# A minibinder against an Acinetobacter DUF7868 domain-containing protein

The starting design is a 93-residue minibinder that lays its strands and loops against a DUF7868 domain-containing protein from Acinetobacter. All structures and binding effects described here are computed predictions rather than measurements.

Target sequence, possibly one domain of the protein: MIEKISETDKSIVLCDKISLSLIFNDMSGLTKYGSDKQRFWLKFYSIEASEEGIVLDVFLSLDDCVKQDFMVEDYVDSIALFGVKKIVKEHGVGIDHSIDVSKFIYNKINLKNIKNLNNFFFNISISNREILNTNNKITIEKISILKEIII

Starting design: MYDFDKQGRPIIAIAVFENEIGYYVITSKSIKIVYVESDENLLELSEEELMKIVEEGLKETVKEYKLNPEKVTAQVNVPGKDSFNVKKPVKKQ

Backbone model:
């Protein structure tokens, strides 16, 4: 069973910049039963890009680390946007992608003894900028946090 | 600040279209692209049929670019579906 914990209100525009920080607010569900049979997903909806070959790096922070543009220990995964222009041209929607963030979240909770988990901060940056044009524009329709209950 | 090969694994991205599949090999310095044409409409195939074709093409791409199959990760983009990763795509039994 999959349920939505939270999601962004507006579409996201990421240009030729270092990162995009996203804030969402889901307070109590993550810690109620600990690491019982639950999975957590970060889902990106309809990613579009002005250029082929863009790769996005995704970083996730469980606490107020907004002062840093890049956080190596907060790296979660990457999203490859190859085919995106043709997909949008032919089908009218961008790329959807889901990242399993369960291990990352539970490791952070355990290592830092986190008792109050109120906010997730997301940093998204172009990882292969050096081989791309300088005028890249990426849009993401929506980003959601999903909980999957495994019986 | 972040290099693709710090983790020892290149990224291969795969895009599926009606009559072709694109295999994109991403390195820190370049993107190399190979297209494979198909007489069949790949978007009408069953998931099982499509994955057989994708996995075979992935094996050929890993071989052609002399990548370490133990370190390759691959992402498959299909229009209208959630993209997904192929785990350890070239494991010999």
């Amino acid at each position: 069973m999959i349920e939505k914990i939270s999601e962004t209100d507006k579409s996201i525009v990421l240009c030729d910049k270092i990162s995009l920080s996203l804030i969402f607010n889901d307070m109590s569900g993550l810690t109620k039963y600990g690491s019982d049979k639950q999975r957590f997903w970060l889902k990106f909806y309809s990613i579009e890009a002005s250029e082929e070959g863009i790769v996005l790096d995704v970083f996730l922070s469980l606490d107020d680390c907004v002062k840093q543009d890049f956080m190596v220990e907060d790296y979660v995964d990457s999203i490859a946007l190859f085919g995106v222009k043709k997909i949008v041209k032919e089908h009218g929607v961008g790329i959807d992608h889901s990242i399993d963030v369960s291990k990352f979240i539970y490791n952070k909770i355990n290592l830092k003894n986190i008792k109050n988990l109120n906010n997730f901060f997301f940093n998204i940056s172009i990882s292969n900028r050096e081989i791309l044009n300088t005028n890249n524009k990426i849009t993401i329709e929506k980003i959601s946090i999903l909980k999957e209950i495994i019986i | 600040m972040y290099d693709f090969d710090k983790q020892g694994r290149p990224i291969i991205a795969i895009a599926v279209f009606e009559n072709e599949i694109g295999y994109y090999v991403i390195t820190s310095k370049s993107i190399k692209i190979v297209y494979v044409e198909s007489d069949e409409n790949l978007l009408e195939l069953s998931e099982e049929e499509l994955m057989k074709i994708v996995e075979e093409g992935l094996k050929e791409t890993v071989k052609e670019y002399k990548l370490n199959p133990e370190k390759v990760t691959a992402q498959v983009n299909v229009p209208g579906k959630d993209s997904f990763n192929v785990k350890k795509p070239v494991k010999k039994q």

Target residues are labelled as such; all others are the binder's. In the strands, A13, Y24 and I26 surround target F82, while Q75 and N77 hydrogen-bond to the nearby target backbone. The N-terminal loop rests against target F59 and Y75, and a later loop follows target D96 to S98. Each candidate is made from the incumbent, the best design so far, and compared with it.

## The flanking loops and strand contacts

The first candidate carries D82K, at a loop aspartate that touches target D96 and hydrogen-bonds to target H97 and S98. Predicted binding is weaker, with no reliable pose. A likely reason is that lysine cannot accept hydrogen bonds as a carboxylate does.

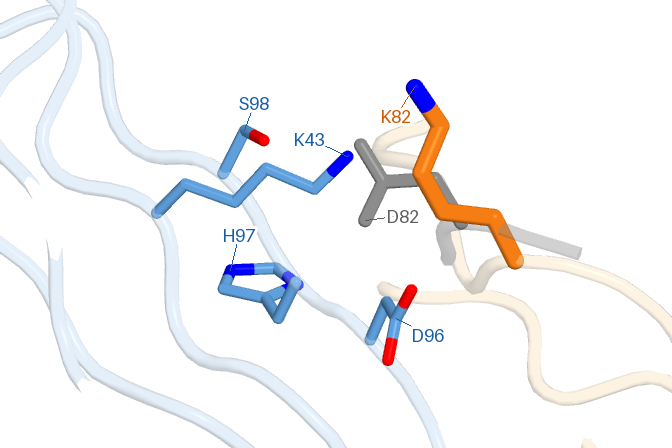
D82K, with the old side chain gray, the new one orange, and target K43, D96, H97 and S98 blue. Each close-up shows one of several predicted models, with close polar atoms joined by dashes; only those that persist from model to model count as bonds in the text.

Next come F17K, I26V, E56K and N77H. In the strands, F17 touches target G83, K86 and I87, I26 meets target V55 and F82, and N77 bonds to the target backbone; helical E56 has no lasting contact. The modelled interaction gets much weaker and the pose is uncertain. Lost nonpolar packing may contribute, but no change is isolated.

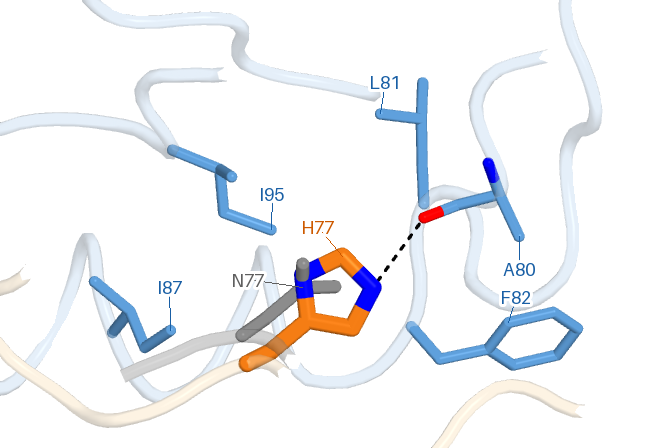
N77H beside target A80, F82 and I95.

Y2L replaces the loop tyrosine lying against target Y75. Predicted binding is about the same, so the incumbent stays. Leucine only grazes target Y75, suggesting that this ring contact matters little in the starting pose.

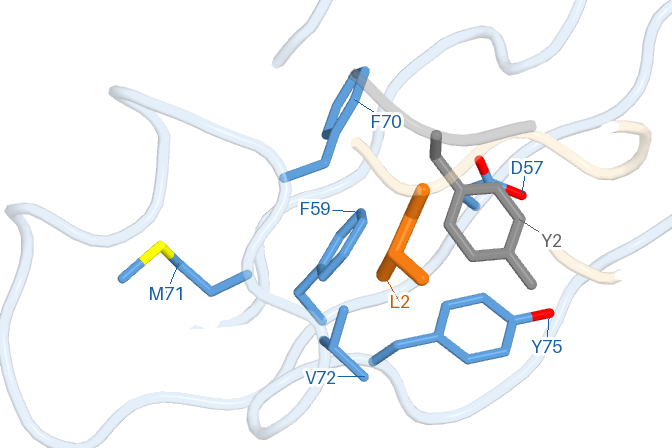
Y2L near target F59, F70 and Y75.

Another candidate combines Y2L and F17K with F4P and Q75T. Loop residue F4 touches target V55 and N128, and Q75 bonds to the backbone of target A80. Predicted binding is much weaker, without a dependable pose. Proline may distort the loop, and F17K again puts charge on a largely nonpolar patch.

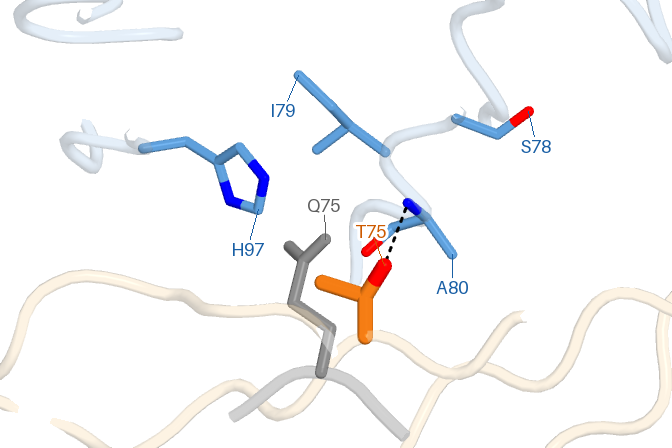
Q75T beside target A80 and H97.

Y2F, F17G, I26V and Q75N alter residues that touch target Y75, I87, V55 and A80, respectively. The modelled interaction gets weaker. The binder cannot be placed with confidence, but smaller side chains in the strands plausibly leave gaps.

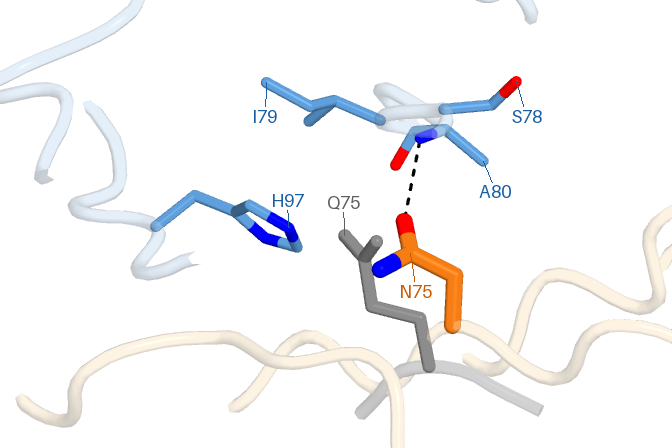
Q75N near target I79, A80 and H97.

Y2K and D82R put positive charges in the loops that meet target Y75 and target D96 to S98. Predicted binding is weaker and the pose unresolved. Arginine, like lysine, probably cannot replace the hydrogen bonds of D82, though Y2K may share the cost.

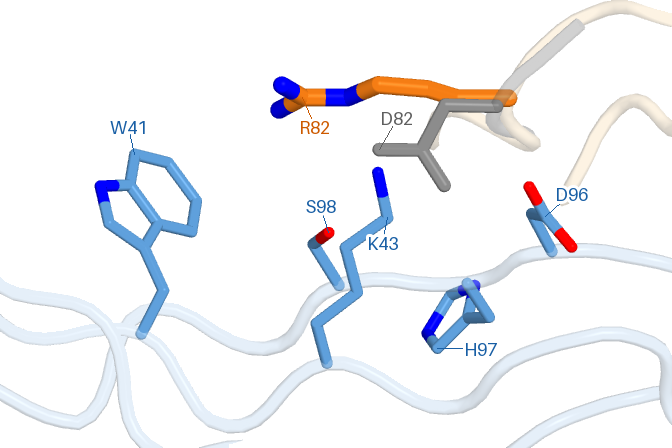
D82R near target K43, D96 and S98.

## Around target F82 and V55

Y24Q exchanges a second-strand ring resting on target F82 for a flexible amide. The modelled interaction gets stronger, and this candidate becomes the incumbent. Q24 still touches target F82, and Y35 now joins it, perhaps because the slimmer side chain leaves room.

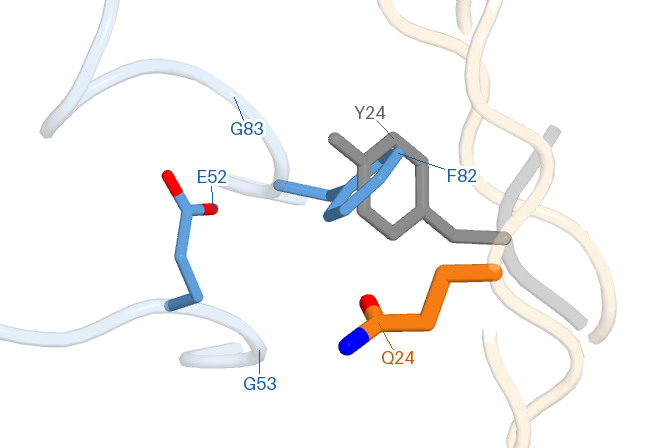
Y24Q beside target G53 and F82.

D5L and P79Y alter separate loops: D5 has no steady partner, while P79 touches target I87 and H91. Predicted binding is much stronger, and both changes are carried forward. L5 settles against target V55, S127 and N128, with a backbone hydrogen bond to target S127. Y79 contacts target F82, G83, I87 and I95 and bonds to the backbone of target F82. The pose shifts, pairing the backbones of Y2 and target F70. Added burial in both loops is a plausible explanation.

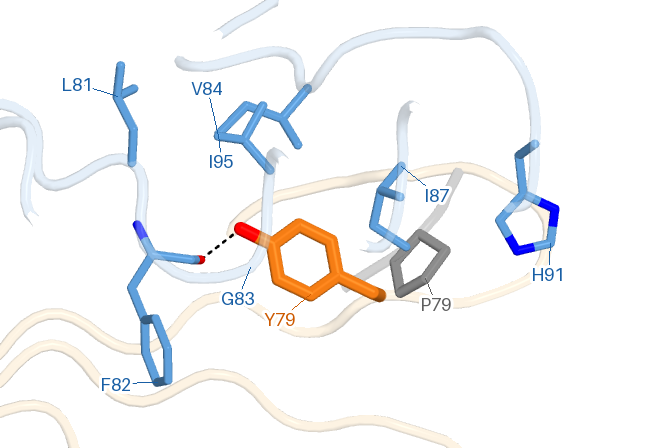
P79Y among target F82, I87, H91 and I95.

I11V, F17Y, I31V and N77L all lie in strands. I11 touches target V55, F17 target K86 and I87, and I31 target G53 and I131; N77 bonds to the backbone of target A80. The modelled interaction gets much weaker. V11 hardly reaches target V55, Y17 loses target I87, and V31 loses target I131. L77 gains nonpolar contacts but forfeits the hydrogen bond. These losses probably add up.

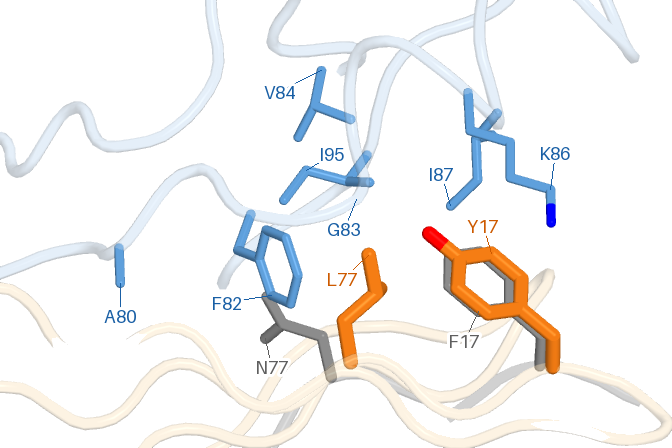
N77L and F17Y near target A80, K86 and I87.

Y79P restores proline where tyrosine bonds to the backbone of target F82. Predicted binding is weaker, so tyrosine stays. Proline touches only target I87 and H91, suggesting that tyrosine's wider reach helps in this background.

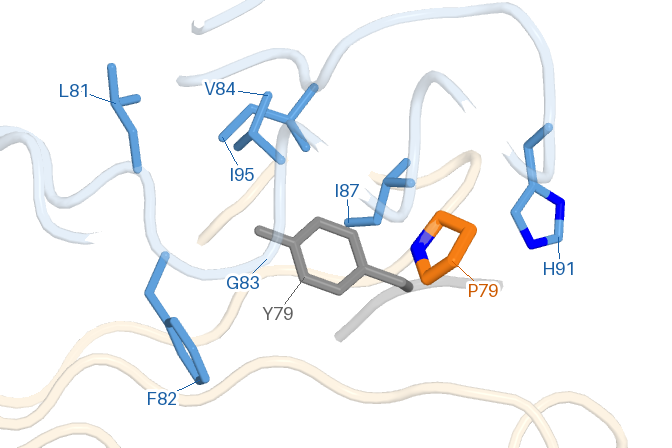
Y79P beside target F82, I87 and H91.

## The polar rim and neighbouring packing

T73K lengthens a fourth-strand residue with no persistent target contact. The modelled interaction is essentially unchanged, and the incumbent stands. K73 forms a salt bridge with target D77, while Y79 trades target F82 and G83 for target H91. The gains and losses may cancel.

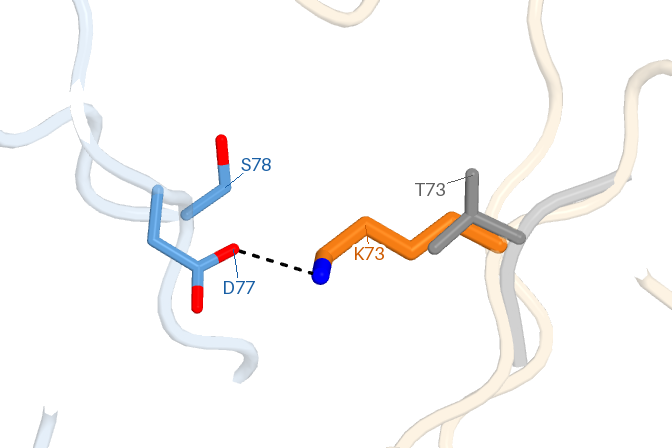
T73K beside target D77 and S78.

D3H and E20Q replace acidic residues. Loop residue D3 bonds to target S127 and N128 but lies near the like charge of target D57; strand residue E20 pairs with target K86. Predicted binding holds level, and neither change is kept. H3 makes only glancing contact, and Q20 hydrogen-bonds to target K86. Reduced repulsion may offset the lost contacts.

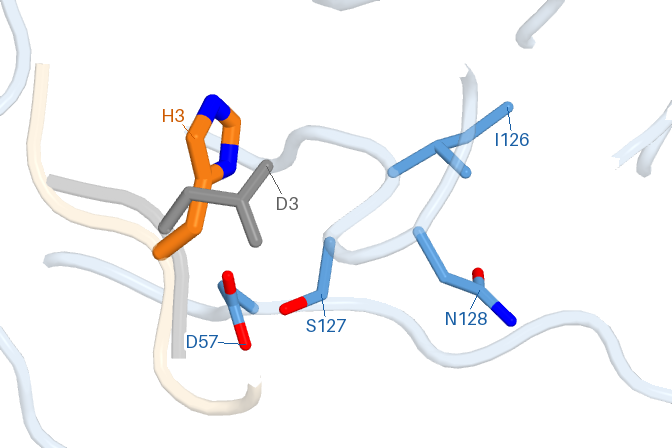
D3H near target D57, S127 and N128.

I14R, E20D, Q75E and Y79S come together. First-strand I14 brushes target F82, E20 pairs with target K86, and Q75 and Y79 bond to the target backbone. Predicted binding is much weaker, with no trustworthy pose. New charges near nonpolar surface and the missing ring are possible causes.

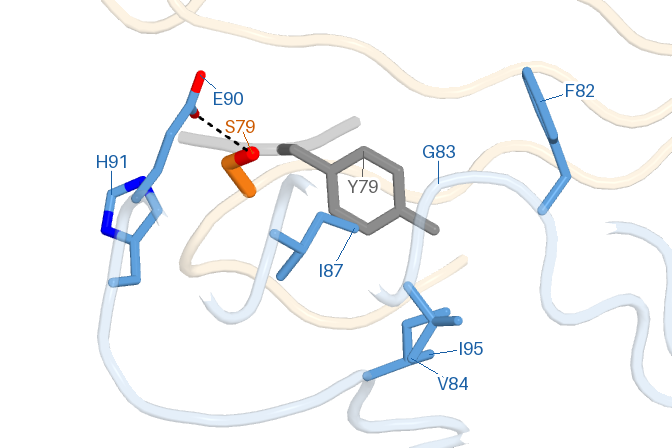
Y79S near target F82, I87 and I95.

E20Q returns with Q75H, altering the partners of target K86 and A80. The modelled interaction stays about the same, leaving the incumbent in place. Q20 hydrogen-bonds to target K86, and H75 touches target A80 without the backbone bond. Neither that bond nor the salt bridge appears essential.

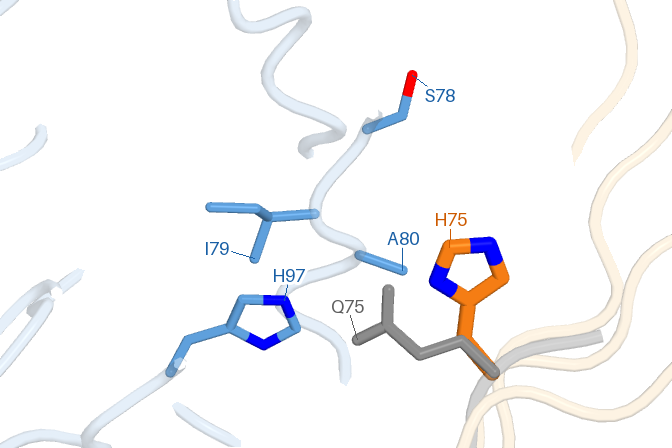
Q75H beside target A80 and H97.

The next candidate carries K6N, Y35I, Q75R and S83M. Loop residue K6 forms a salt bridge with target E130, third-strand Y35 touches target F82, Q75 bonds to target A80, and S83 currently has no steady contact. The modelled interaction gets much weaker. R75 pairs with target D77, but N6 and I35 lose their partners, M83 barely reaches the target, and a shifted pose breaks the bond between Y2 and target F70. The new salt bridge apparently cannot cover these losses.

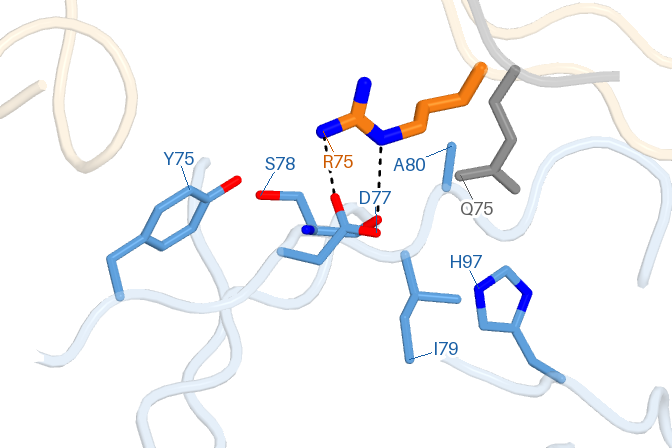
Q75R near target D77, S78 and A80.

## The sheet face and the target helix

I11L swaps the first-strand isoleucine on target V55 for its isomer. Predicted binding is much weaker. Leucine still touches target V55, so the contacts do not explain the result. Isoleucine's shape, with the beta branch that strands favor, may fit better.

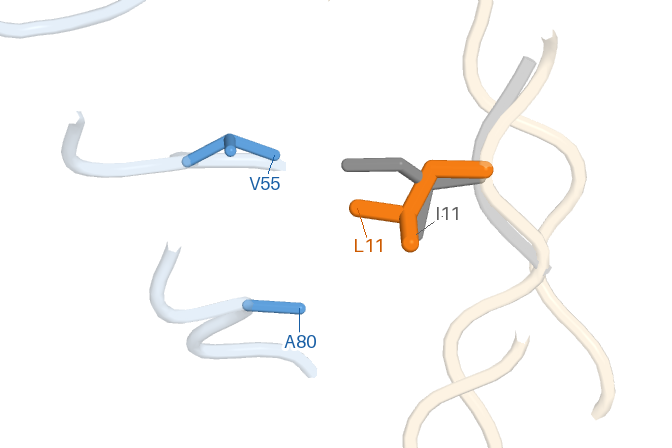
I11L beside target V55 and A80.

F17K, Y35F, Y79K and V90A form another candidate. F17 and Y79 both cover target I87, Y35 meets target F82, and loop residue V90 has no regular partner. The modelled interaction gets much weaker. F35 keeps its contact, A90 gains none, and both lysines form salt bridges with target E90. However, K17 sits close to target K86, and that repulsion, together with lost ring packing, probably outweighs the new pairs.

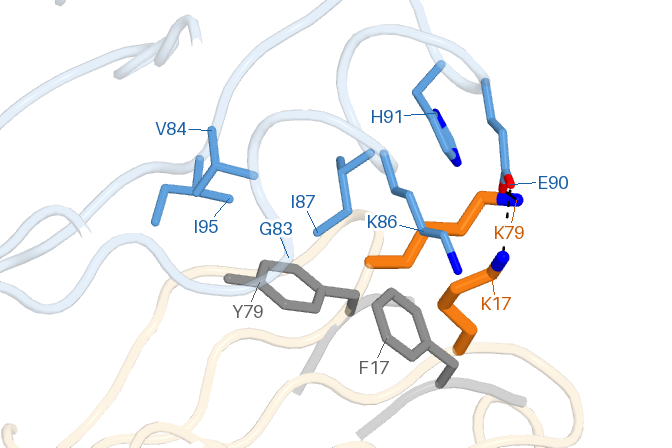
Y79K and F17K near target K86, I87 and E90.

I33E, L43Y, T73K and Y79P are made together. Third-strand I33 touches target F82, as does Y79, while loop residue L43 and strand residue T73 lack steady contacts. Predicted binding is stronger, and all four changes are kept. E33 retains target F82, Y43 touches and hydrogen-bonds to target H91, K73 pairs with target D77, and P79 meets target I87 and H91. D82 also gains a salt bridge with target K43. Since T73K alone is neutral and Y79P alone unfavorable, the gain probably involves Y43, E33 or cooperation among the changes.

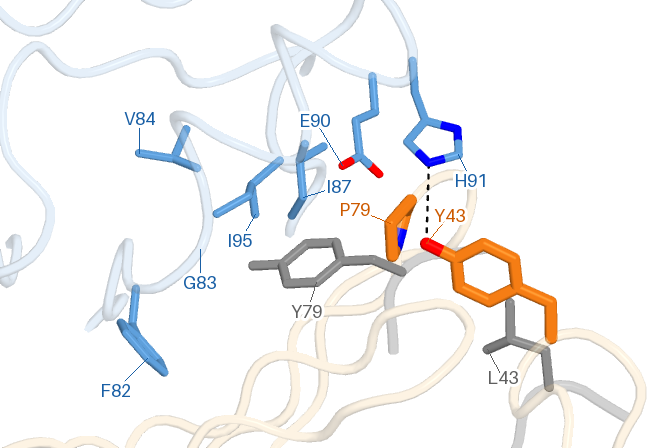
Y79P and L43Y near target I87, E90 and H91.

## The whole interface

This last candidate is the best overall, with much stronger predicted binding than the start and a confidently modelled interface. It differs from the start by D5L, Y24Q, I33E, L43Y and T73K.

Final design: MYDFLKQGRPIIAIAVFENEIGYQVITSKSIKEVYVESDENLYELSEEELMKIVEEGLKETVKEYKLNPEKVKAQVNVPGKDSFNVKKPVKKQ

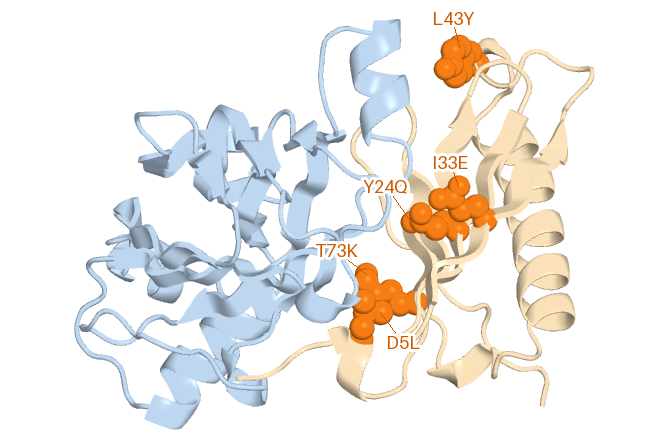
The final complex, with the target pale blue, the binder pale orange, and side chains that differ from the start as orange spheres.

The predictions favor closely fitted nonpolar cover for target V55 from L5, I11 and I26, with isoleucine clearly preferred to leucine at position 11. Around target F82, they favor glutamine over tyrosine at position 24, alongside small A13 and A15 and aromatic Y35. Against the target helix, they favor F17 with either Y79 or, in the final combination, P79 and Y43.

The favored polar contacts come from N77, whose amide bonds to the target backbone, and an acidic D82 facing target K43 and S98. Positions 20 and 75 tolerate glutamine and histidine, respectively. The predictions argue against positive charge at position 82 and, on the evidence of combined changes only, against lysine at 17 or shrinking several packing residues at once. An added salt bridge is not enough to ensure stronger predicted binding, especially when packing is lost with it.